Scientist: The surface this nanobody covers is a mostly nonpolar patch on two helices, one near each end of the target chain, with acidic side chains along one edge. The target is the ArnR1-like winged helix-turn-helix domain-containing protein from Methanocella.
Target sequence: MADENVEAMVGYISGNVRRKQIVEALSRGAESIEALGKLTRIPRLSLDKMMEEMAGKNIVKKEKNVYKLTEAGEQATTVLKAMR
Starting nanobody: EVQLQASGGGLVQPGGSLRLSCAASGIIVSRVFMSWYRQAPGKQREVVATIFASGMIMYQDSVEGRFTISRDMAKNTVYLQMNSLKPEDTAVYFCNALLVTKKIIPYWGQGTQVTVSS

Backbone model:
Amino acid sequence: MADENVEAMVGYISGNVRRKQIVEALSRGAESIEALGKLTRIPRLSLDKMMEEMAGKNIVKKEKNVYKLTEAGEQATTVLKAMR
Amino acid sequence: EVQLQASGGGLVQPGGSLRLSCAASGIIVSRVFMSWYRQAPGKQREVVATIFASGMIMYQDSVEGRFTISRDMAKNTVYLQMNSLKPEDTAVYFCNALLVTKKIIPYWGQGTQVTVSS
């Protein structure tokens, strides 16, 4: 049985094209807020808010100035890729 | 062995309705992610609707409000009710099951043709 947390993450990410853009950028190796901003074209204030929200949902993690997908975020992203 | 058998396609006029069925064996539809995909000639296959193991549902924007995905646990079958059909819905429709454990394993059914013509 699939983890309900993974389903919730998939649904949350899929509900917003900007969230999809962020996770795609992270899965390609983007780690800085600056790189994320360039790749996603999300305005910095909105991007900061979205990254904070995604961290609160355990999709991403921030260590100093480096952002990465969590293990759960990686699984959700892999599911999304399989669903394309 | 996992088998997904899609049926219910056909020729219909714009504004008409069809109901697609995907009978599953070898898996339990409430324990996997079930999706309908479609592929029009010369286009990439695209996901149309998904019903997750929990019952959470997602739709492609272009079909939301017109299509309804559902499942019947007793028959181990997933449906796609397609209303207000448009010529741009013309495609081969595929049933897909995604088994999500430590690995992510896709299973595909045979396609069923849906043709919407004026």
């Amino acid at each position: 049985m699939a983890d309900e947390n993974v389903e919730a993450m998939v649904g949350y990410i899929s509900g917003n094209v900007r969230r999809k853009q962020i996770v795609e950028a992270l899965s390609r190796g983007a780690e800085s807020i600056e790189a994320l901003g360039k790749l996603t074209r999300i305005p910095r204030l909105s991007l900061d808010k979205m990254m904070e929200e995604m961290a609160g949902k355990n999709i991403v993690k921030k260590e100093k100035n480096v952002y990465k997908l969590t293990e759960a975020g990686e699984q959700a992203t892999t599911v999304l890729k399989a669903m394309r | 062995e996992v088998q997904l058998q899609a049926s219910g396609g056909g020729l219909v006029q714009p504004g008409g309705s069809l109901r697609l069925s995907c009978a599953a064996s070898g898996i339990i539809v409430s324990r996997v992610f079930m999706s309908w995909y479609r592929q029009a000639p010369g286009k990439q296959r695209e996901v149309v609707a998904t019903i997750f193991a929990s019952g959470m549902i997602m739709y492609q924007d272009s079909v939301e409000g017109r299509f309804t995905i559902s499942r019947d646990m007793a028959k181990n079958t997933v449906y796609l009710q397609m209303n207000s059909l448009k010529p741009e819905d013309t495609a081969v429709y595929f049933c897909n099951a995604l088994l999500v454990t430590k690995k992510i394993i896709p299973y595909w059914g045979q396609g069923t043709q849906v043709t919407v013509s004026s």

Scientist: What holds the starting complex together?

Colleague: Every structure and every verdict on binding here is computed, not measured. In the model, the binder's Phe52, in CDR2, packs on the target's Glu7, Val10 and Met83. Around it, Phe33 in CDR1 and Val100 and Ile104 in CDR3 reach the target's Val79, while Leu98 sits on Ala82. Framework Tyr37 hydrogen-bonds to the backbone of Met83.

Scientist: If the binder carried p.Phe52Lys/p.Ala53His/p.Met56Arg, would its binding to the target get stronger? All three are in CDR2. Phe52 has the contacts you just gave, Ala53 makes a backbone hydrogen bond to the target's Glu7, and Met56 packs on Glu7.

Colleague: No, it is predicted to weaken greatly, so the start remains the running best. The variant has no reliable modelled pose, hence no new contacts to read. Lysine probably can't replace a large aromatic ring against Val10 and Met83, though the three changes aren't separated.

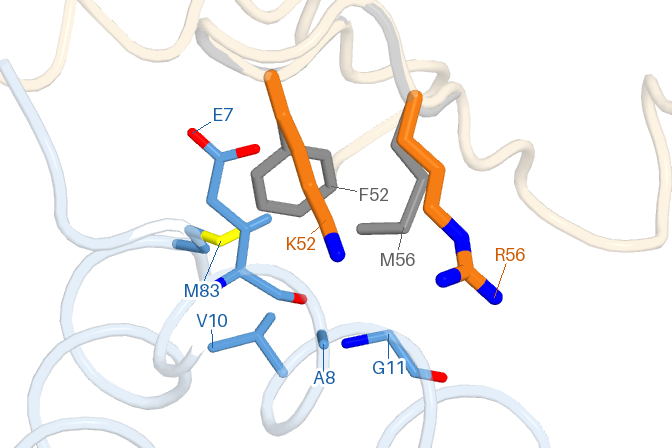
Close-up of p.Phe52Lys and p.Met56Arg laid onto the earlier design's pose, with old side chains gray, new ones orange, and the target's Glu7, Ala8, Val10, Gly11 and Met83 blue. Here and below, any dashes link polar atoms that lie close in one sampled model; only those that persist from model to model count as bonds in the text.

Scientist: What happens to binding if we go with p.Ala53Ile/p.Val100Ala/p.Ile104Val? Ala53 gives that backbone hydrogen bond to Glu7, Val100 packs on the target's Val79, and Ile104 on Thr78 and Val79.

Colleague: Binding gets much weaker, by prediction, and the running best stands. Again the model can't place the variant dependably. Two of the changes trim nonpolar side chains facing Val79, so lost packing is a plausible cause.

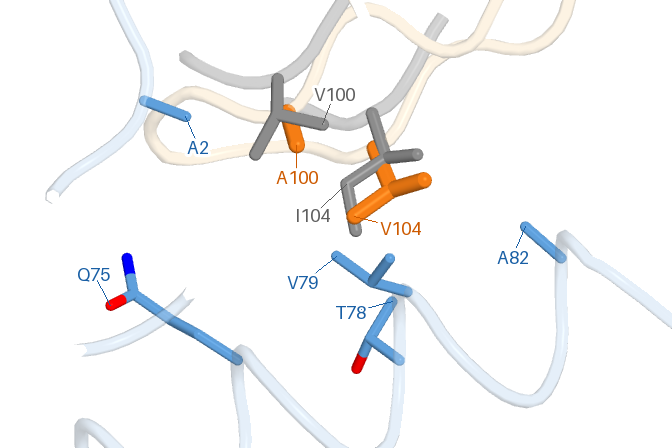
Close-up of p.Ile104Val and p.Val100Ala with the target's Ala2, Gln75, Thr78, Val79 and Ala82.

Scientist: Is it true that p.Arg31Lys/p.Ser54Phe would leave binding unaffected? Arg31, in CDR1, has no steady contact. Ser54, in CDR2, hydrogen-bonds to the target's Glu7 through both backbone and side chain.

Colleague: No, binding is expected to drop, and the running best is unchanged. Phe54 packs against the target's Asp3, Glu4 and Glu7 and keeps only the backbone hydrogen bond. Lys31 grazes Ala2, Thr101 gains a backbone hydrogen bond to Gln75, and Met56 loses Glu7. A nonpolar ring among acidic side chains is probably a poor trade for a small polar one.

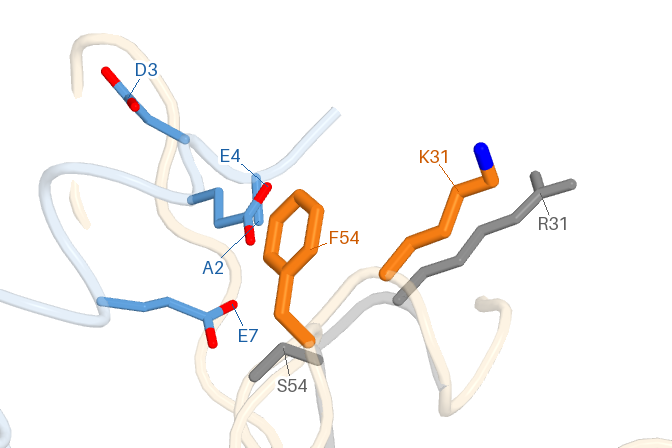
Close-up of p.Ser54Phe and p.Arg31Lys with the target's Ala2, Asp3, Glu4 and Glu7.

Scientist: Would ordering p.Arg31Pro/p.Phe52Asn/p.Val100Ala give me a better binder than I have now? Arg31 touches nothing steadily, Phe52 covers Glu7, Val10 and Met83, and Val100 packs on Val79.

Colleague: No, a much worse binder, according to the predictions, so nothing carries forward. No trustworthy pose comes out. Asparagine is small and polar where Phe52 offers a broad nonpolar face, which may be much of the problem, but the variant can't isolate it.

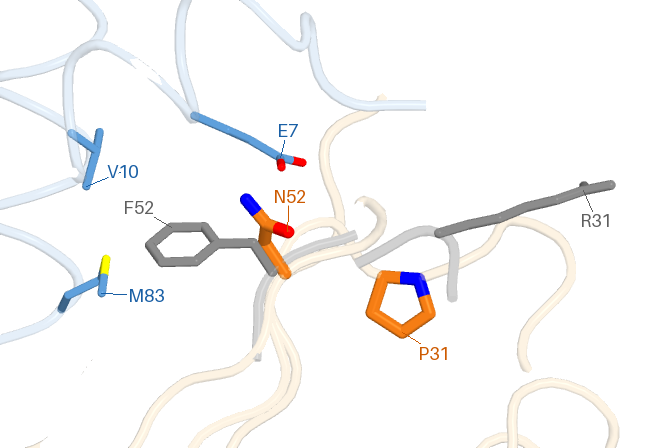
Close-up of p.Phe52Asn and p.Arg31Pro laid onto the earlier design's pose, with the target's Glu7, Val10 and Met83.

Scientist: Does the p.Met56Arg/p.Ile105Thr variant bind more tightly or more loosely than the running best? Met56 packs on Glu7, and Ile105, in CDR3, has no steady contact.

Colleague: Neither; it is predicted to bind about as well, and the running best is kept. Arg56 packs on the target's Ala8 instead of Glu7, and Thr105 still touches nothing steadily. One modest contact replaces another, which fits an even result.

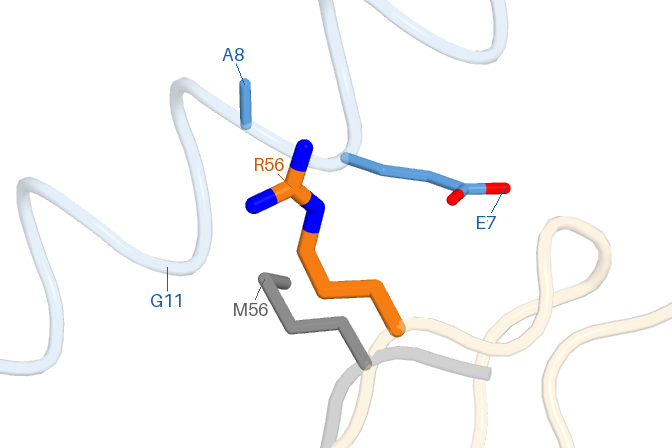
Close-up of p.Met56Arg with the target's Glu7, Ala8 and Gly11.

Scientist: Give a verdict on p.Arg31Gly/p.Phe52Asp/p.Ser54Phe: tighter, looser, or same binding? Arg31 is free of steady contacts, Phe52 packs on Glu7, Val10 and Met83, and Ser54 hydrogen-bonds to Glu7.

Colleague: Much looser, as modelled, so the running best holds. The variant's pose is too uncertain to yield contacts. Aspartate brings a negative charge towards the target's Glu7 and gives up the aromatic ring, a likely double cost.

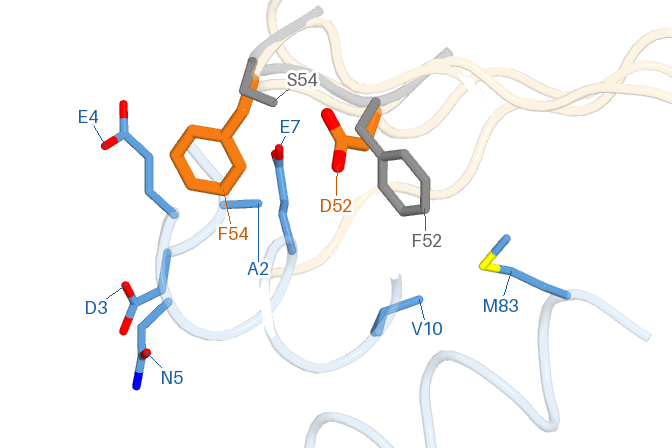
Close-up of p.Phe52Asp and p.Ser54Phe laid onto the earlier design's pose, with the target's Ala2, Asp3, Glu4, Asn5, Glu7, Val10 and Met83.

Scientist: Would binding get stronger if the binder carried p.Phe33Leu/p.Phe52Leu/p.Leu98Glu? Phe33 packs on Glu7 and Val79, Phe52 on Glu7, Val10 and Met83, and Leu98 on Ala82.

Colleague: No, it is predicted to weaken severely; the running best stays. There is no dependable pose to inspect. Both aromatic rings are gone, and a charged glutamate faces nonpolar Ala82. Any of these could hurt, and the variant doesn't say which dominates.

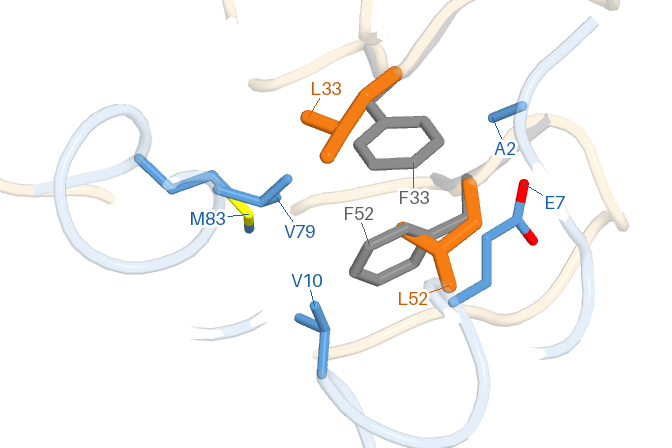
Close-up of p.Phe52Leu and p.Phe33Leu laid onto the earlier design's pose, with the target's Ala2, Glu7, Val10, Val79 and Met83.

Scientist: And what happens with p.Phe33Gln/p.Met56Arg? Phe33 packs on Glu7 and Val79, Met56 on Glu7.

Colleague: Binding gets weaker, the predictions say, and the running best survives. Gln33 only grazes the target's Val79 and Met83, while Arg56 packs on Glu7 and Ala8. Thr50 and Phe52 both lose Met83, and Ala53 loses its backbone hydrogen bond to Glu7. Since p.Met56Arg came out even beside p.Ile105Thr, the lost Phe33 packing is the likelier cost here.

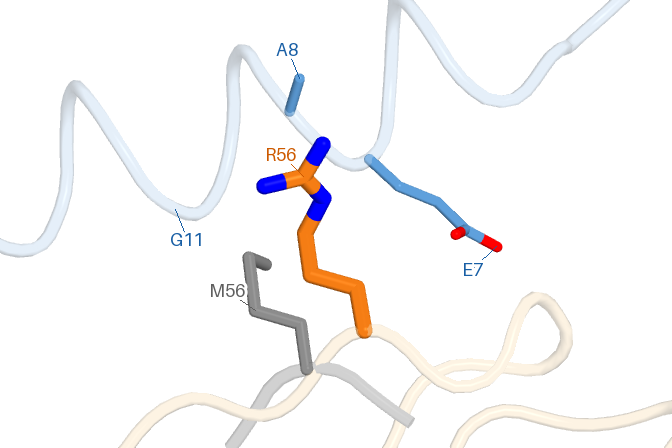
Close-up of p.Met56Arg with the target's Glu7, Ala8 and Gly11.

Scientist: Would p.Arg31Asp/p.Met58Phe leave binding unaffected? Arg31 has no steady contact; Met58, in CDR2, packs on the target's Ser14.

Colleague: No, binding is expected to drop, leaving the running best in place. Phe58 makes only slight contact with Ser14, and Asp31 makes none that lasts. The bulkier, stiffer ring may fit less well than flexible methionine, though the charge change at 31 could also matter.

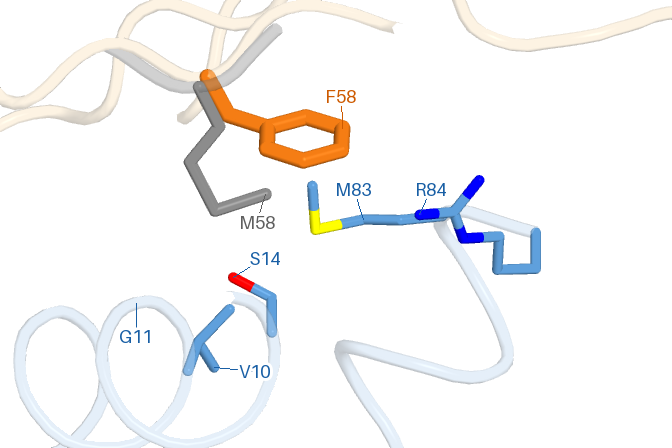
Close-up of p.Met58Phe with the target's Val10, Gly11, Ser14, Met83 and Arg84.

Scientist: Would p.Ile28Ala/p.Met56Arg/p.Ile104Pro be a better order than what I have? Ile28, in CDR1, touches nothing steadily, Met56 packs on Glu7, and Ile104 on Thr78 and Val79.

Colleague: Yes, a better binder, by prediction, and it becomes the running best with all three changes. Pro104 packs on the target's Thr78, Val79 and Ala82, and Arg56 on Ala8. Ser54 gains Glu4, while Phe52 loses Met83. Proline keeps a nonpolar surface at 104, which may help, but credit can't be divided among the three.

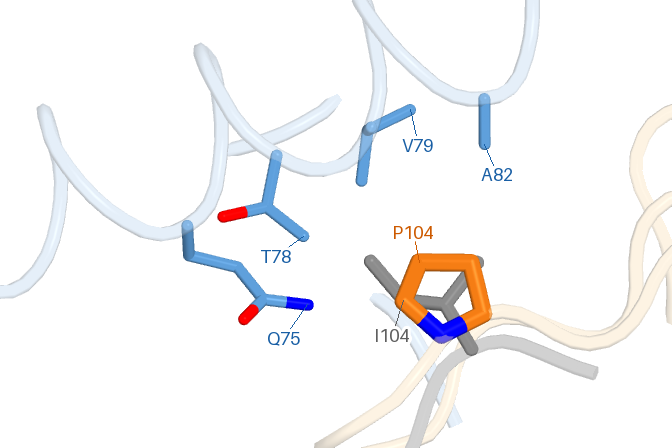
Close-up of p.Ile104Pro with the target's Gln75, Thr78, Val79 and Ala82.

Scientist: On that new background, does p.Phe33Gln/p.Val100Leu bind more tightly or more loosely? Phe33 now packs on Ala2, Glu7 and Val79, and Val100 on Val79.

Colleague: More loosely, in the predictions, so the running best is unchanged. Gln33 brushes Val79 and Met83, and Leu100 still packs on Val79. Met58 gains Gly11, but Thr50 loses Met83, and Ala53 and Ser54 lose their backbone hydrogen bonds to Glu7. Those losses plausibly outweigh the gain.

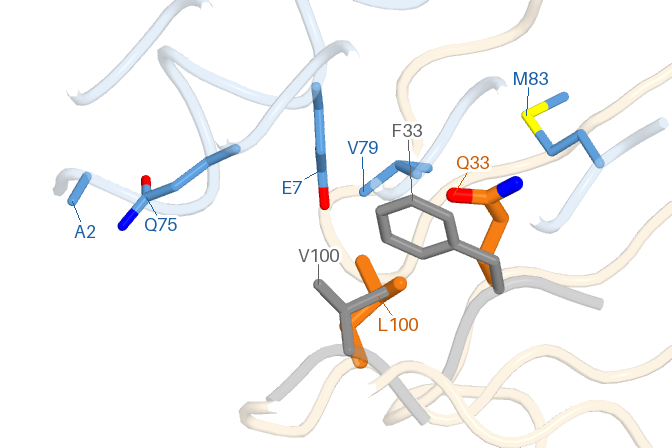
Close-up of p.Phe33Gln and p.Val100Leu with the target's Ala2, Glu7, Gln75, Val79 and Met83.

Scientist: Your verdict on p.Phe33Val/p.Arg56Asn/p.Leu98Ile: tighter, looser, or same? Phe33 packs on Ala2, Glu7 and Val79, Arg56 on Ala8, and Leu98 on Ala82.

Colleague: Much looser, on the computed ranking, and nothing is carried forward. The modelling gives no pose worth reading. Valine and asparagine are both smaller than what they replace, so reduced coverage is a reasonable guess, with the share of each change unknown.

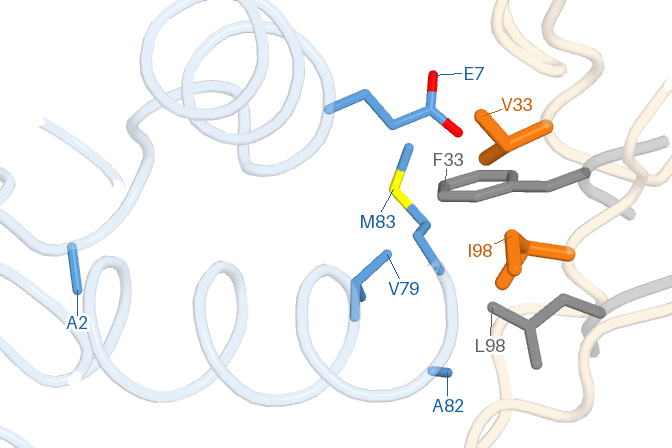
Close-up of p.Leu98Ile and p.Phe33Val with the target's Ala2, Glu7, Val79, Ala82 and Met83.

Scientist: If it carried p.Phe33Asn/p.Arg56Leu/p.Pro104Val instead, would binding get stronger? Phe33 and Arg56 have the contacts just described, and Pro104 packs on Thr78, Val79 and Ala82.

Colleague: No, it is predicted to weaken greatly, and the running best remains. The pose is again unreliable. Arg56 gives up a positive charge close to the target's Glu7, and Phe33 gives up its ring; either may contribute.

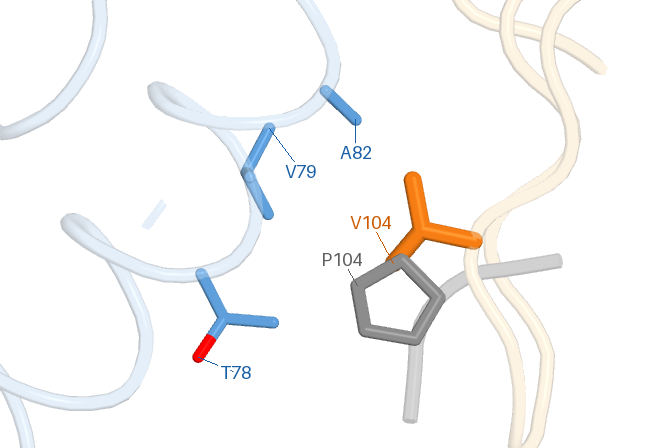
Close-up of p.Pro104Val with the target's Thr78, Val79 and Ala82.

Scientist: What happens if we go with p.Phe33Gln/p.Tyr59Leu? Phe33 packs on Ala2, Glu7 and Val79; Tyr59, at the end of CDR2, has no steady contact.

Colleague: It improves, by prediction, and both changes join the running best. Gln33 lightly meets Val79 and Met83, and Leu59 lightly meets Gly15. Phe52 gains Gly11, and Met58 gains Gly11 and Gly15. The same contacts of Thr50, Ala53 and Ser54 disappear as in the earlier p.Phe33Gln/p.Val100Leu variant, so the added packing around the glycines may be what tips the balance.

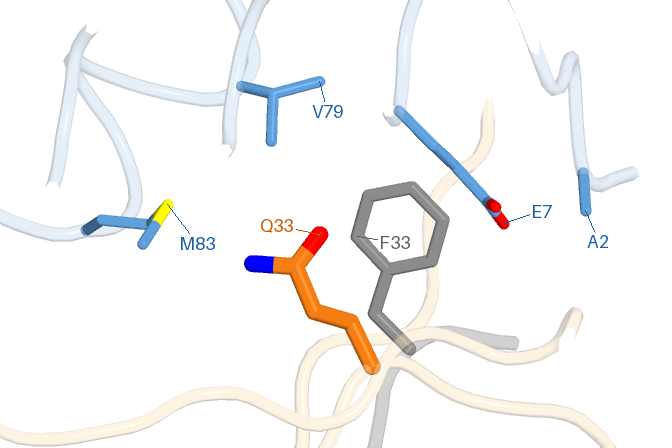
Close-up of p.Phe33Gln with the target's Ala2, Glu7, Val79 and Met83.

Scientist: Is it true that p.Leu98Lys/p.Pro104Tyr would make no difference? Leu98 packs on Ala82, and Pro104 now on Thr78 and Ala82.

Colleague: No, binding is expected to drop sharply, so the running best stands. No pose can be trusted. Lysine puts a charge where leucine met nonpolar Ala82, a likely cost, though the larger tyrosine may share the blame.

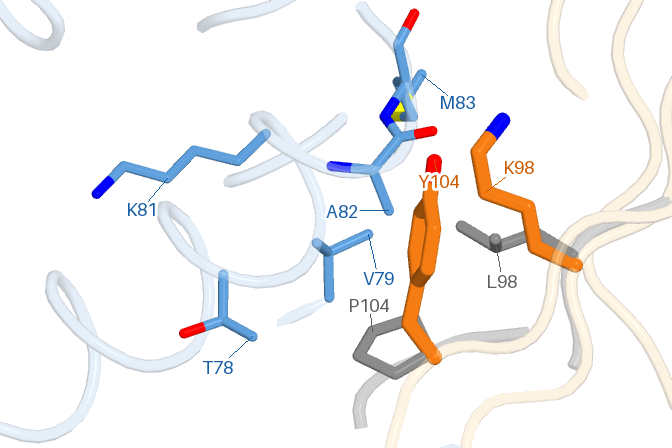
Close-up of p.Pro104Tyr and p.Leu98Lys laid onto the earlier design's pose, with the target's Thr78, Val79, Lys81, Ala82 and Met83.

Scientist: Would p.Gln33Val/p.Val100Leu give me a better binder? Gln33 only skims Val79 and Met83, and Val100 now has just a light touch on Val79.

Colleague: No, a much worse one, as predicted, and the running best is kept. Leu100 packs on Ala2 and Val79, Val33 skims Glu7, and Thr50 regains Met83. But Phe52 loses Gly11, Met58 loses Gly15, and Asp61 loses a backbone-to-backbone hydrogen bond with Gly15. That lost hold on the glycines may explain the drop, though perhaps not its full size.

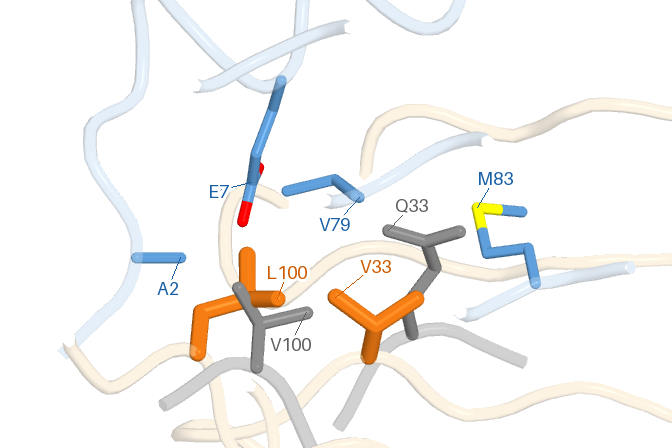
Close-up of p.Val100Leu and p.Gln33Val with the target's Ala2, Glu7, Val79 and Met83.

Scientist: So which design ends up on top?

Colleague: The one carrying p.Ile28Ala/p.Phe33Gln/p.Met56Arg/p.Tyr59Leu/p.Ile104Pro. It is predicted to bind far better than the start, with moderate confidence in its modelled interface.
Final nanobody: EVQLQASGGGLVQPGGSLRLSCAASGIAVSRVQMSWYRQAPGKQREVVATIFASGRIMLQDSVEGRFTISRDMAKNTVYLQMNSLKPEDTAVYFCNALLVTKKPIPYWGQGTQVTVSS

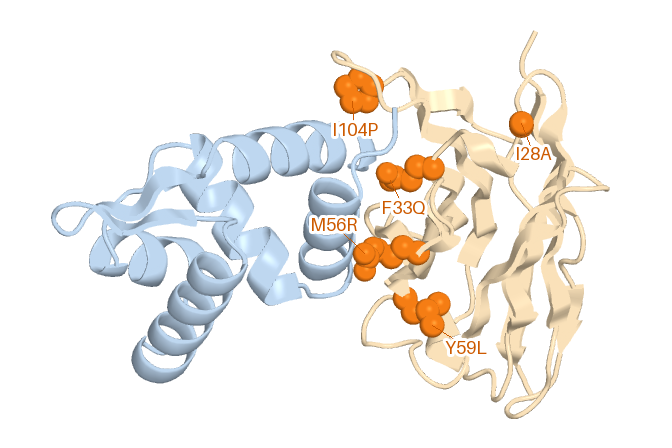
The whole final complex, with the target pale blue, the binder pale orange, and the side chains that differ from the start as orange spheres.

Scientist: What does this target want from a binder?

Colleague: The predictions favor a nonpolar core with polar groups at its acidic edge. At 52, keep phenylalanine, which packs on Glu7, Val10 and Gly11; variants with lysine, asparagine, aspartate or leucine there all fall far behind. At 98, keep leucine on Ala82; glutamate, lysine and even isoleucine appear only in variants that fare badly. At 104, proline suits Thr78 and Ala82 better than valine or tyrosine seems to. All those losses include other changes, so the blame stays shared.

Scientist: And the edge?

Colleague: At 54, small, polar serine serves Glu4 and Glu7, and phenylalanine looks unfavorable. At 56, arginine is accepted beside Glu7 and Ala8, but it is no proven gain by itself. At 58, methionine reaches Gly11, Ser14 and Gly15, where phenylalanine seems too bulky. Tyr37, bonded to the backbone of Met83, and Asp61, bonded to Gly15 and Asn16, are never varied, so keeping them is the cautious choice.

Scientist: What about 33 and 100?

Colleague: Position 33 depends on its surroundings: glutamine loses in two variants and wins beside Leu59, while leucine, valine and asparagine appear only in heavy losses. At 100, valine is the safest choice, since neither alanine nor leucine appears in an improved variant. Above all, avoid placing charge or small polar groups in the nonpolar core, and avoid giving up the close packing along Gly11 and Gly15.